A binder at this site has to cover hydrophobic and aromatic side chains while accommodating the acidic ones among them, which are costly to bury without a polar partner. The target is a DUF2489 domain-containing protein from Gammaproteobacteria, the site is mostly helical, and the binder is a nanobody. All structures and effects on binding described here come from computation rather than experiment.

Target sequence: MDVKDQEKIIDTCQSLVNDDINFIEGCRQLVSLRNQLNLENDSDFLPFVGVASETDGYPEPSIRENFSSDYLKRIDEEVSDYIALVRPSIVDACSALISKYKVL

Starting nanobody, the first lead: DVQLVESGGGLVQAGGSLRLSCAASGFTFEYAVMYWGRQAPGKGREWVSGISPDGDVTAYASSVKGRFTISRDNAKNTLYLQMNNLKPEDTALYYCAKFQISGGEGYYWGQGTQVTVSS

The predicted pose of the binder on its target:
Amino acid sequence: MDVKDQEKIIDTCQSLVNDDINFIEGCRQLVSLRNQLNLENDSDFLPFVGVASETDGYPEPSIRENFSSDYLKRIDEEVSDYIALVRPSIVDACSALISKYKVL
Amino acid sequence: DVQLVESGGGLVQAGGSLRLSCAASGFTFEYAVMYWGRQAPGKGREWVSGISPDGDVTAYASSVKGRFTISRDNAKNTLYLQMNNLKPEDTALYYCAKFQISGGEGYYWGQGTQVTVSS
């Protein structure tokens, strides 16, 4: 894994910590990076895999207009409550990945 | 297949205590957010409590905060709800749920365990 790949992991983690990226999309991006980089054995990614799996039916922004506003309002509230429960664990997982890939 | 099996319900006097258990299988329990919900007769489902995958973050409905404690044992794939100072308004069918947003199916639930609180 080269320095550019390490920087992508760190940048995505930092964006999650700073709340600069949609939380669900940020977790999905880390899972995508894990798969692209053949890091399936790195348990430091498993918290993000959990979020992506448990929210796989949550509409990405580009398709939300295909759903009723009542449905979206309900599931947005449910996902917001879910995020409140997992955010501390995700911030900790981000810190672990940042420390792992930080260049001295 | 996700399976959730609740137990520990029963009849109890007001002020009493019960401990509910939920045996989980068919998914990686230690990575899942887990919930307790309840449904009183003639009412819709009410969210009661939630717990993070590692157990460190918990949340409660205001009606149960301070009286109920959610916990989990990831080595045993088991979710718990300790219910203290029970009130007649806590009478309901209690079920555990695995959080899931998937194309129109919603959460996975158990079949529930009945809690009845007499005055």

Residues are numbered sequentially along each chain, not by an antibody scheme.

## Design 1: V57I and F99Y

With V57I in CDR2 and F99Y in CDR3, computed binding goes down relative to the starting design. Originally, Val57 rests against target Leu85 and Pro88, and Phe99 lies among target Glu54, Glu78, Val79 and Tyr82. Both substitutions add bulk and might crowd these contacts, but the variant cannot be placed reliably, and their effects cannot be separated.

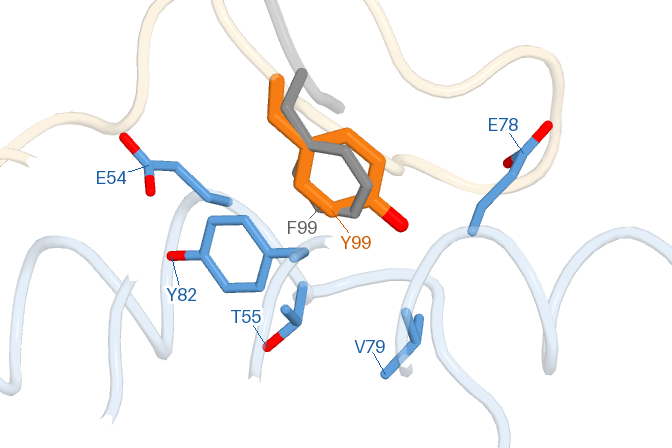
F99Y, with the old side chain in gray, the new one in orange, and target Glu54, Thr55, Glu78, Val79 and Tyr82 in blue. Dashes in these pictures mark polar contacts in a single prediction; the description keeps to bonds found in a majority of the models.

## Design 2: F99H

F99H alone is predicted to destabilize the complex, so the starting design remains the current lead. No dependable binding geometry emerges for histidine. Its ring is smaller and more polar than phenylalanine's, and may be a poorer partner for target Tyr82 and the nonpolar stems of Glu54 and Glu78.

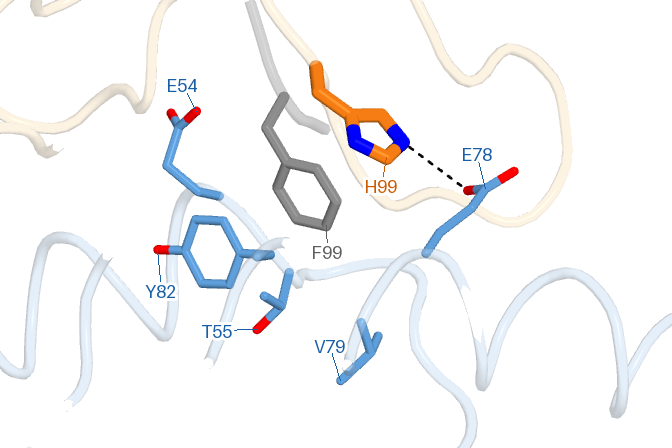
F99H among target Glu54, Glu78, Val79 and Tyr82.

## Design 3: S52L

Predicted affinity is much lower with S52L in CDR2. Ser52 only grazes target Leu85, and the leucine variant's placement is uncertain. A residue that makes little contact can still have little room, so the larger side chain may obstruct the loop's approach.

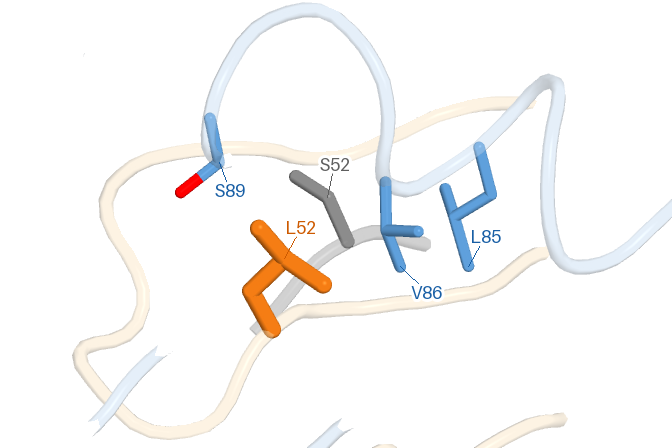
S52L beside target Leu85, Val86 and Ser89.

## Design 4: A32K and S52L

Combining A32K in CDR1 with S52L makes the modelled interaction much weaker than the current lead's. Ala32 lies at the edge of contact with target Glu54, where a lysine could in principle find an opposite charge, but there is no trustworthy structure to support that pairing. Lysine evidently fails to rescue S52L; its own effect is unknown.

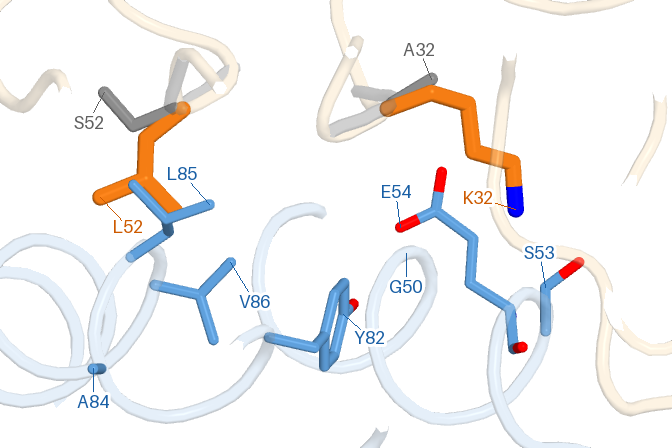
A32K and S52L laid onto the earlier design's pose, near target Ser53, Glu54, Tyr82 and Leu85.

## Design 5: P53I

P53I in CDR2 leaves computed binding about the same and is not kept. Pro53 sits against target Val86, whereas isoleucine meets target Ser89. One contact appears to be traded for another of similar worth.

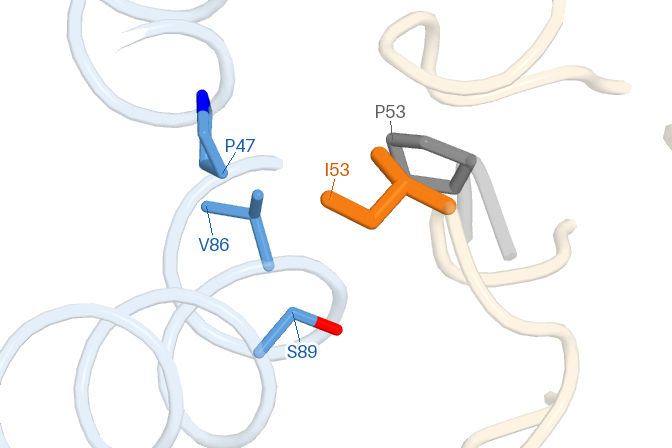
P53I with target Pro47, Val86 and Ser89.

## Design 6: G106F

G106F in CDR3 is predicted to stabilize the complex greatly, and this design becomes the current lead. Gly106 has no lasting contact with the target, while phenylalanine reaches target Tyr71, Arg74, Ile75 and Glu78 along one face of a helix. The ring probably buries their aromatic and aliphatic surfaces, including the hydrocarbon portions of the charged side chains. Elsewhere, binder Val33 picks up a contact with target Val86.

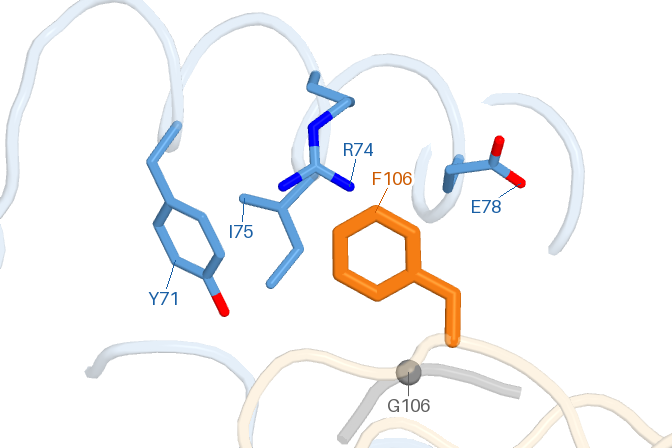
G106F with target Tyr71, Arg74, Ile75 and Glu78.

## Design 7: V57I and Y107Q

When V57I is paired with Y107Q in CDR3, computed binding goes down sharply. In the current lead, Val57 touches target Leu85 and Pro88, and Tyr107 both leans on and hydrogen-bonds to target Glu78. Glutamine can donate a hydrogen bond but lacks the broad ring, which may matter here. The new contacts are unresolved, however, and either substitution could be responsible.

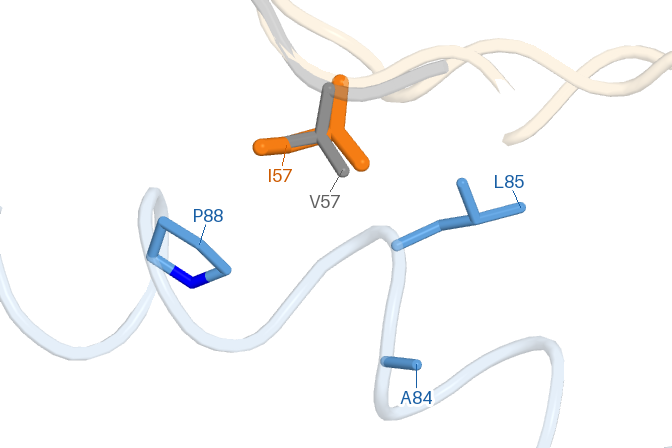
V57I beside target Ala84, Leu85 and Pro88.

## Design 8: V33N

V33N in CDR1 gives a much lower predicted affinity. Val33 nestles against target Tyr82, Leu85 and Val86. Asparagine keeps the first two contacts and hydrogen-bonds to the Tyr82 backbone, but loses Val86. The new bond probably does not repay the cost of stripping water from an amide in this hydrophobic patch.

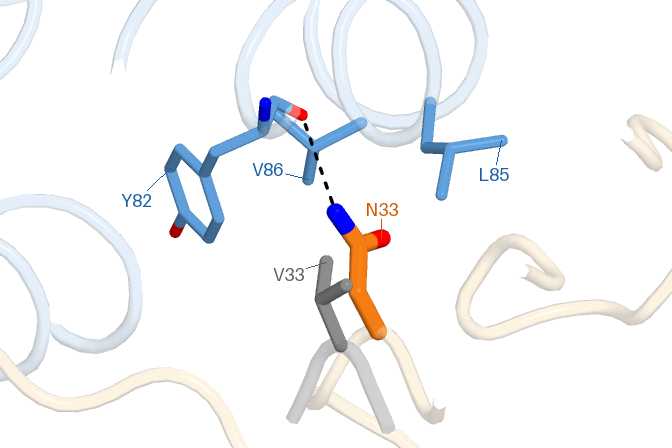
V33N with target Tyr82, Leu85 and Val86.

## Design 9: S52G

The modelled interaction gets stronger with S52G, which joins G106F in the current lead. Glycine, like serine, only brushes target Leu85, so the contacts do not explain the gain. Removing the side chain may relieve crowding or let CDR2 adopt a more suitable backbone shape.

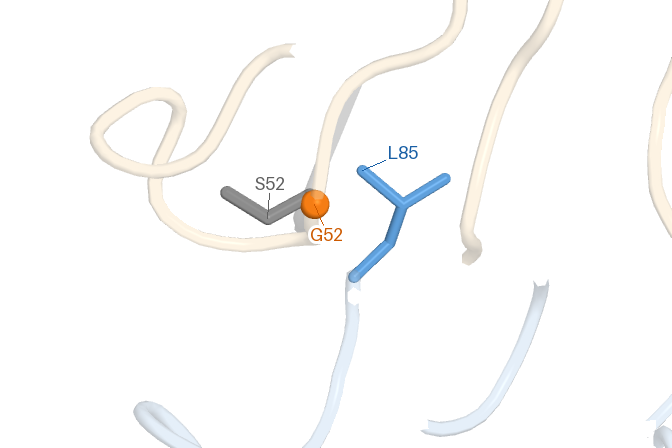
S52G next to target Leu85.

## Design 10: G52W

G52W is predicted to destabilize the complex severely. Glycine's marginal contact with target Leu85 gives way to a model with no reliable docking position. As with leucine, the likely difficulty is too much side chain for the available space.

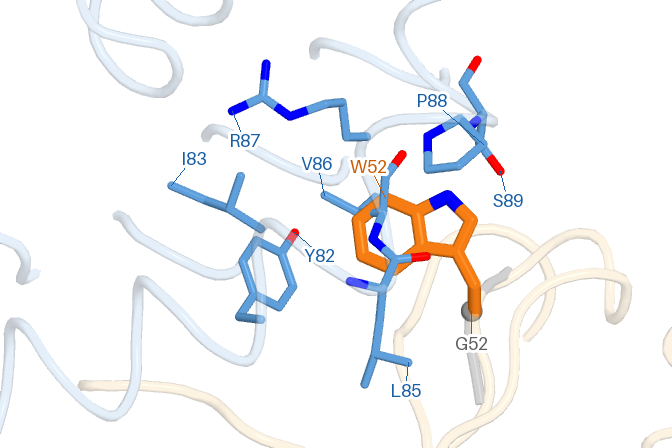
G52W laid onto the earlier design's pose, near target Tyr82, Leu85, Val86, Pro88 and Ser89.

## Design 11: V33R

Computed binding goes far down with V33R. Valine's fit against target Tyr82, Leu85 and Val86 has no well-defined counterpart in the variant. Arginine is long and charged, and probably suits this compact nonpolar patch poorly, despite the target's acidic residues nearby.

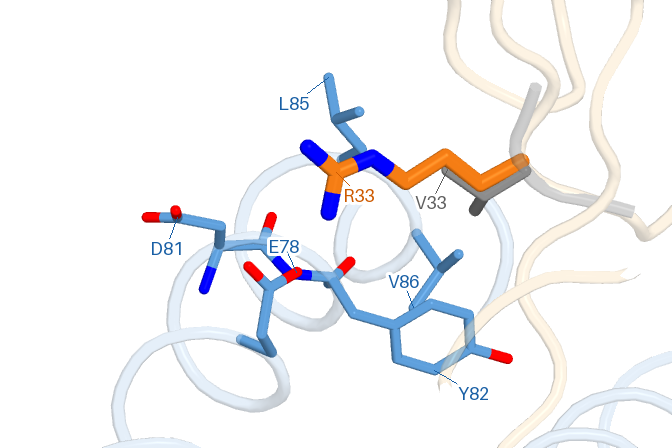
V33R with target Glu78, Asp81, Tyr82, Leu85 and Val86.

## Design 12: G104R and F106G

With G104R and F106G together in CDR3, predicted affinity is lower. Gly104 just skims target Tyr71, and arginine finds no consistent partner. Returning position 106 to glycine removes the ring's contacts with target Tyr71, Arg74, Ile75 and Glu78, and binder Ile101 also loses touch with Ile75. Design 6 suggests that the missing ring is the cause, although arginine's contribution is not isolated.

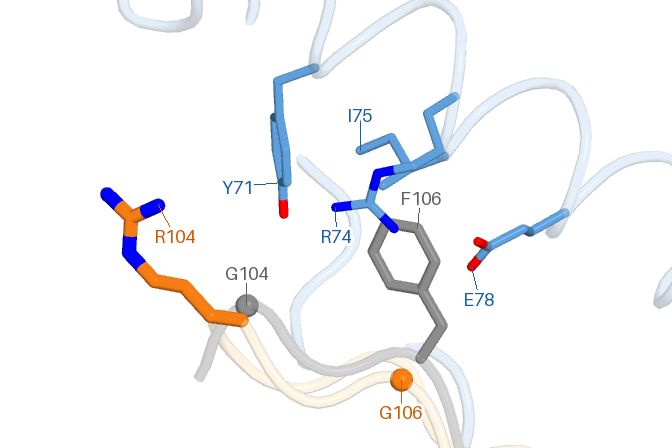
G104R and F106G with target Tyr71, Arg74, Ile75 and Glu78.

## Design 13: P53Y and I101H

The modelled interaction is essentially unchanged by P53Y plus I101H, and the current lead stays. Where Pro53 contacts target Val86, tyrosine also reaches Pro47 and Ser89 and hydrogen-bonds to the backbone of target Pro47 and Val51. In CDR3, His101 preserves isoleucine's backbone hydrogen bonds to target Glu54 and Gly57 and its packing against Gly57, Tyr58 and Ile75.

Meanwhile, binder Asp54 loses both a hydrogen bond to target Ser89 and a potentially repulsive approach to target Asp92, and binder Gln100 no longer rests on target Glu54. Gains and losses may cancel.

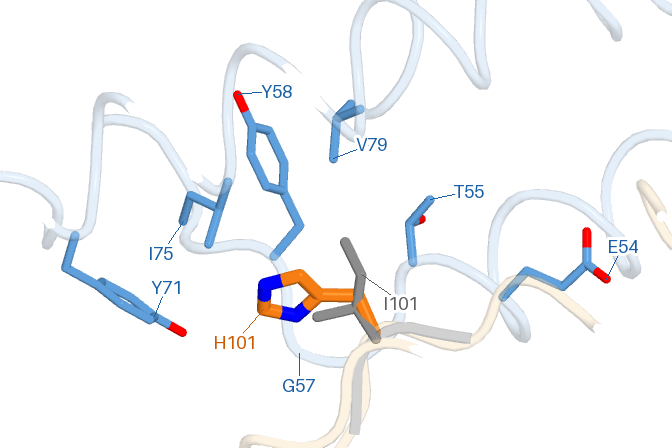
I101H with target Glu54, Gly57, Tyr58 and Ile75.

## Design 14: Y35S and V57T

Y35S in CDR1 and V57T together give a higher predicted affinity, and both enter the current lead. Serine gives up Tyr35's contact with target Leu85, while threonine, similar in shape to valine, stays against target Leu85 and Pro88. Binder Asp54 exchanges its hydrogen bond to target Ser89 for one involving backbone and is no longer close to target Asp92; binder Phe99 loses contact with target Val79. Reduced repulsion between the aspartates could contribute, but neither substitution can be credited alone.

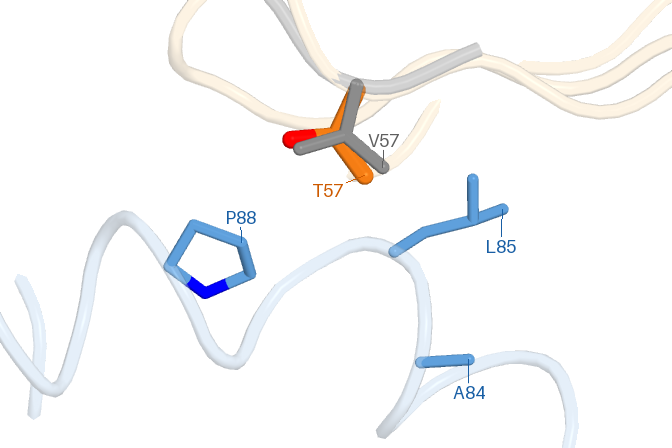
V57T beside target Ala84, Leu85 and Pro88.

## Design 15: G52Y and P53Q

The pair G52Y and P53Q makes the modelled interaction far weaker. In the current lead, Gly52 scarcely meets target Leu85, and Pro53 lies against target Val86 and Ser89. The variant has no convincing bound arrangement. Bulk at position 52 is the likelier cause, given the leucine and tryptophan results, though glutamine may contribute.

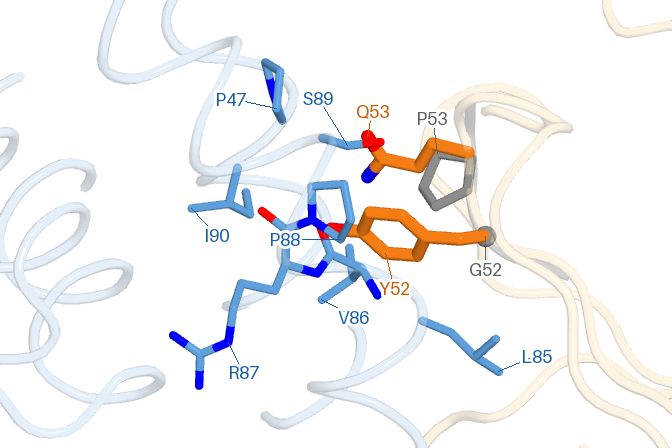
G52Y and P53Q laid onto the earlier design's pose, near target Pro47, Leu85, Val86 and Ser89.

## Design 16: V33I

V33I sends computed binding steeply down and is not kept. Isoleucine touches the same target residues as valine: Tyr82, Leu85 and Val86. However, binder Asp54 loses the backbone hydrogen bond with target Ser89 and again approaches target Asp92. One extra carbon may be enough to shift how neighbouring CDR2 sits, suggesting that size matters here as well as hydrophobicity.

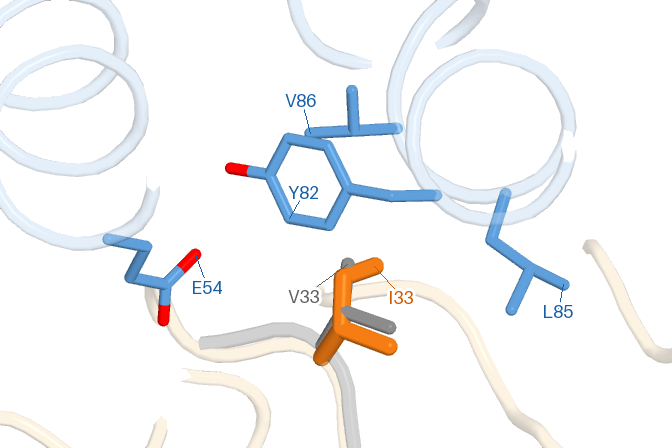
V33I with target Glu54, Tyr82, Leu85 and Val86.

## The final design and the target's preferences

Design 14 is the best overall. It carries Y35S, S52G, V57T and G106F, its interface is modelled with confidence, and its predicted affinity is much higher than the starting design's.

Final nanobody: DVQLVESGGGLVQAGGSLRLSCAASGFTFEYAVMSWGRQAPGKGREWVSGIGPDGDTTAYASSVKGRFTISRDNAKNTLYLQMNNLKPEDTALYYCAKFQISGGEFYYWGQGTQVTVSS

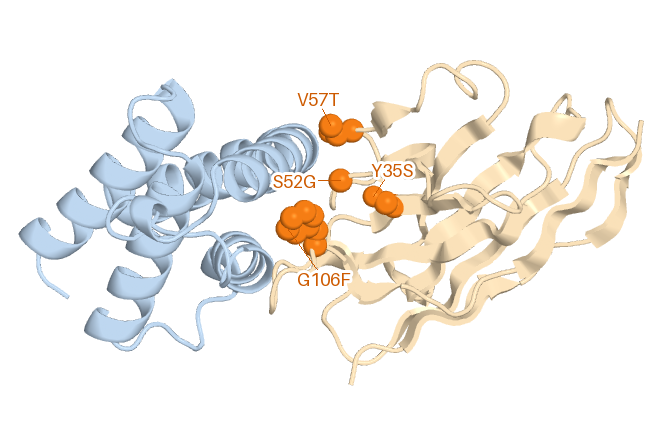
The final complex, with the target in pale blue, the binder in pale orange, and side chains that differ from the start as orange spheres.

In CDR3, the predictions favor phenylalanine at 106 to cover target Tyr71, Arg74, Ile75 and Glu78, and phenylalanine over histidine at 99, beside target Tyr82. The best model also retains a salt bridge from Lys98 to target Glu54, hydrogen bonds from Gln100 to the target Ser53 backbone and from Tyr107 to target Glu78, and backbone pairing of residue 101 with target Glu54 and Gly57.

Around target Leu85, the predictions favor compact binder residues: valine at 33, glycine at 52, and Ser35 with Thr57 as a pair. Position 53 appears more tolerant of larger side chains. The changes to avoid, by these predictions, are bulk at 52, a larger or polar residue at 33, loss of the ring at 106 and, more tentatively, anything that brings binder Asp54 close to target Asp92.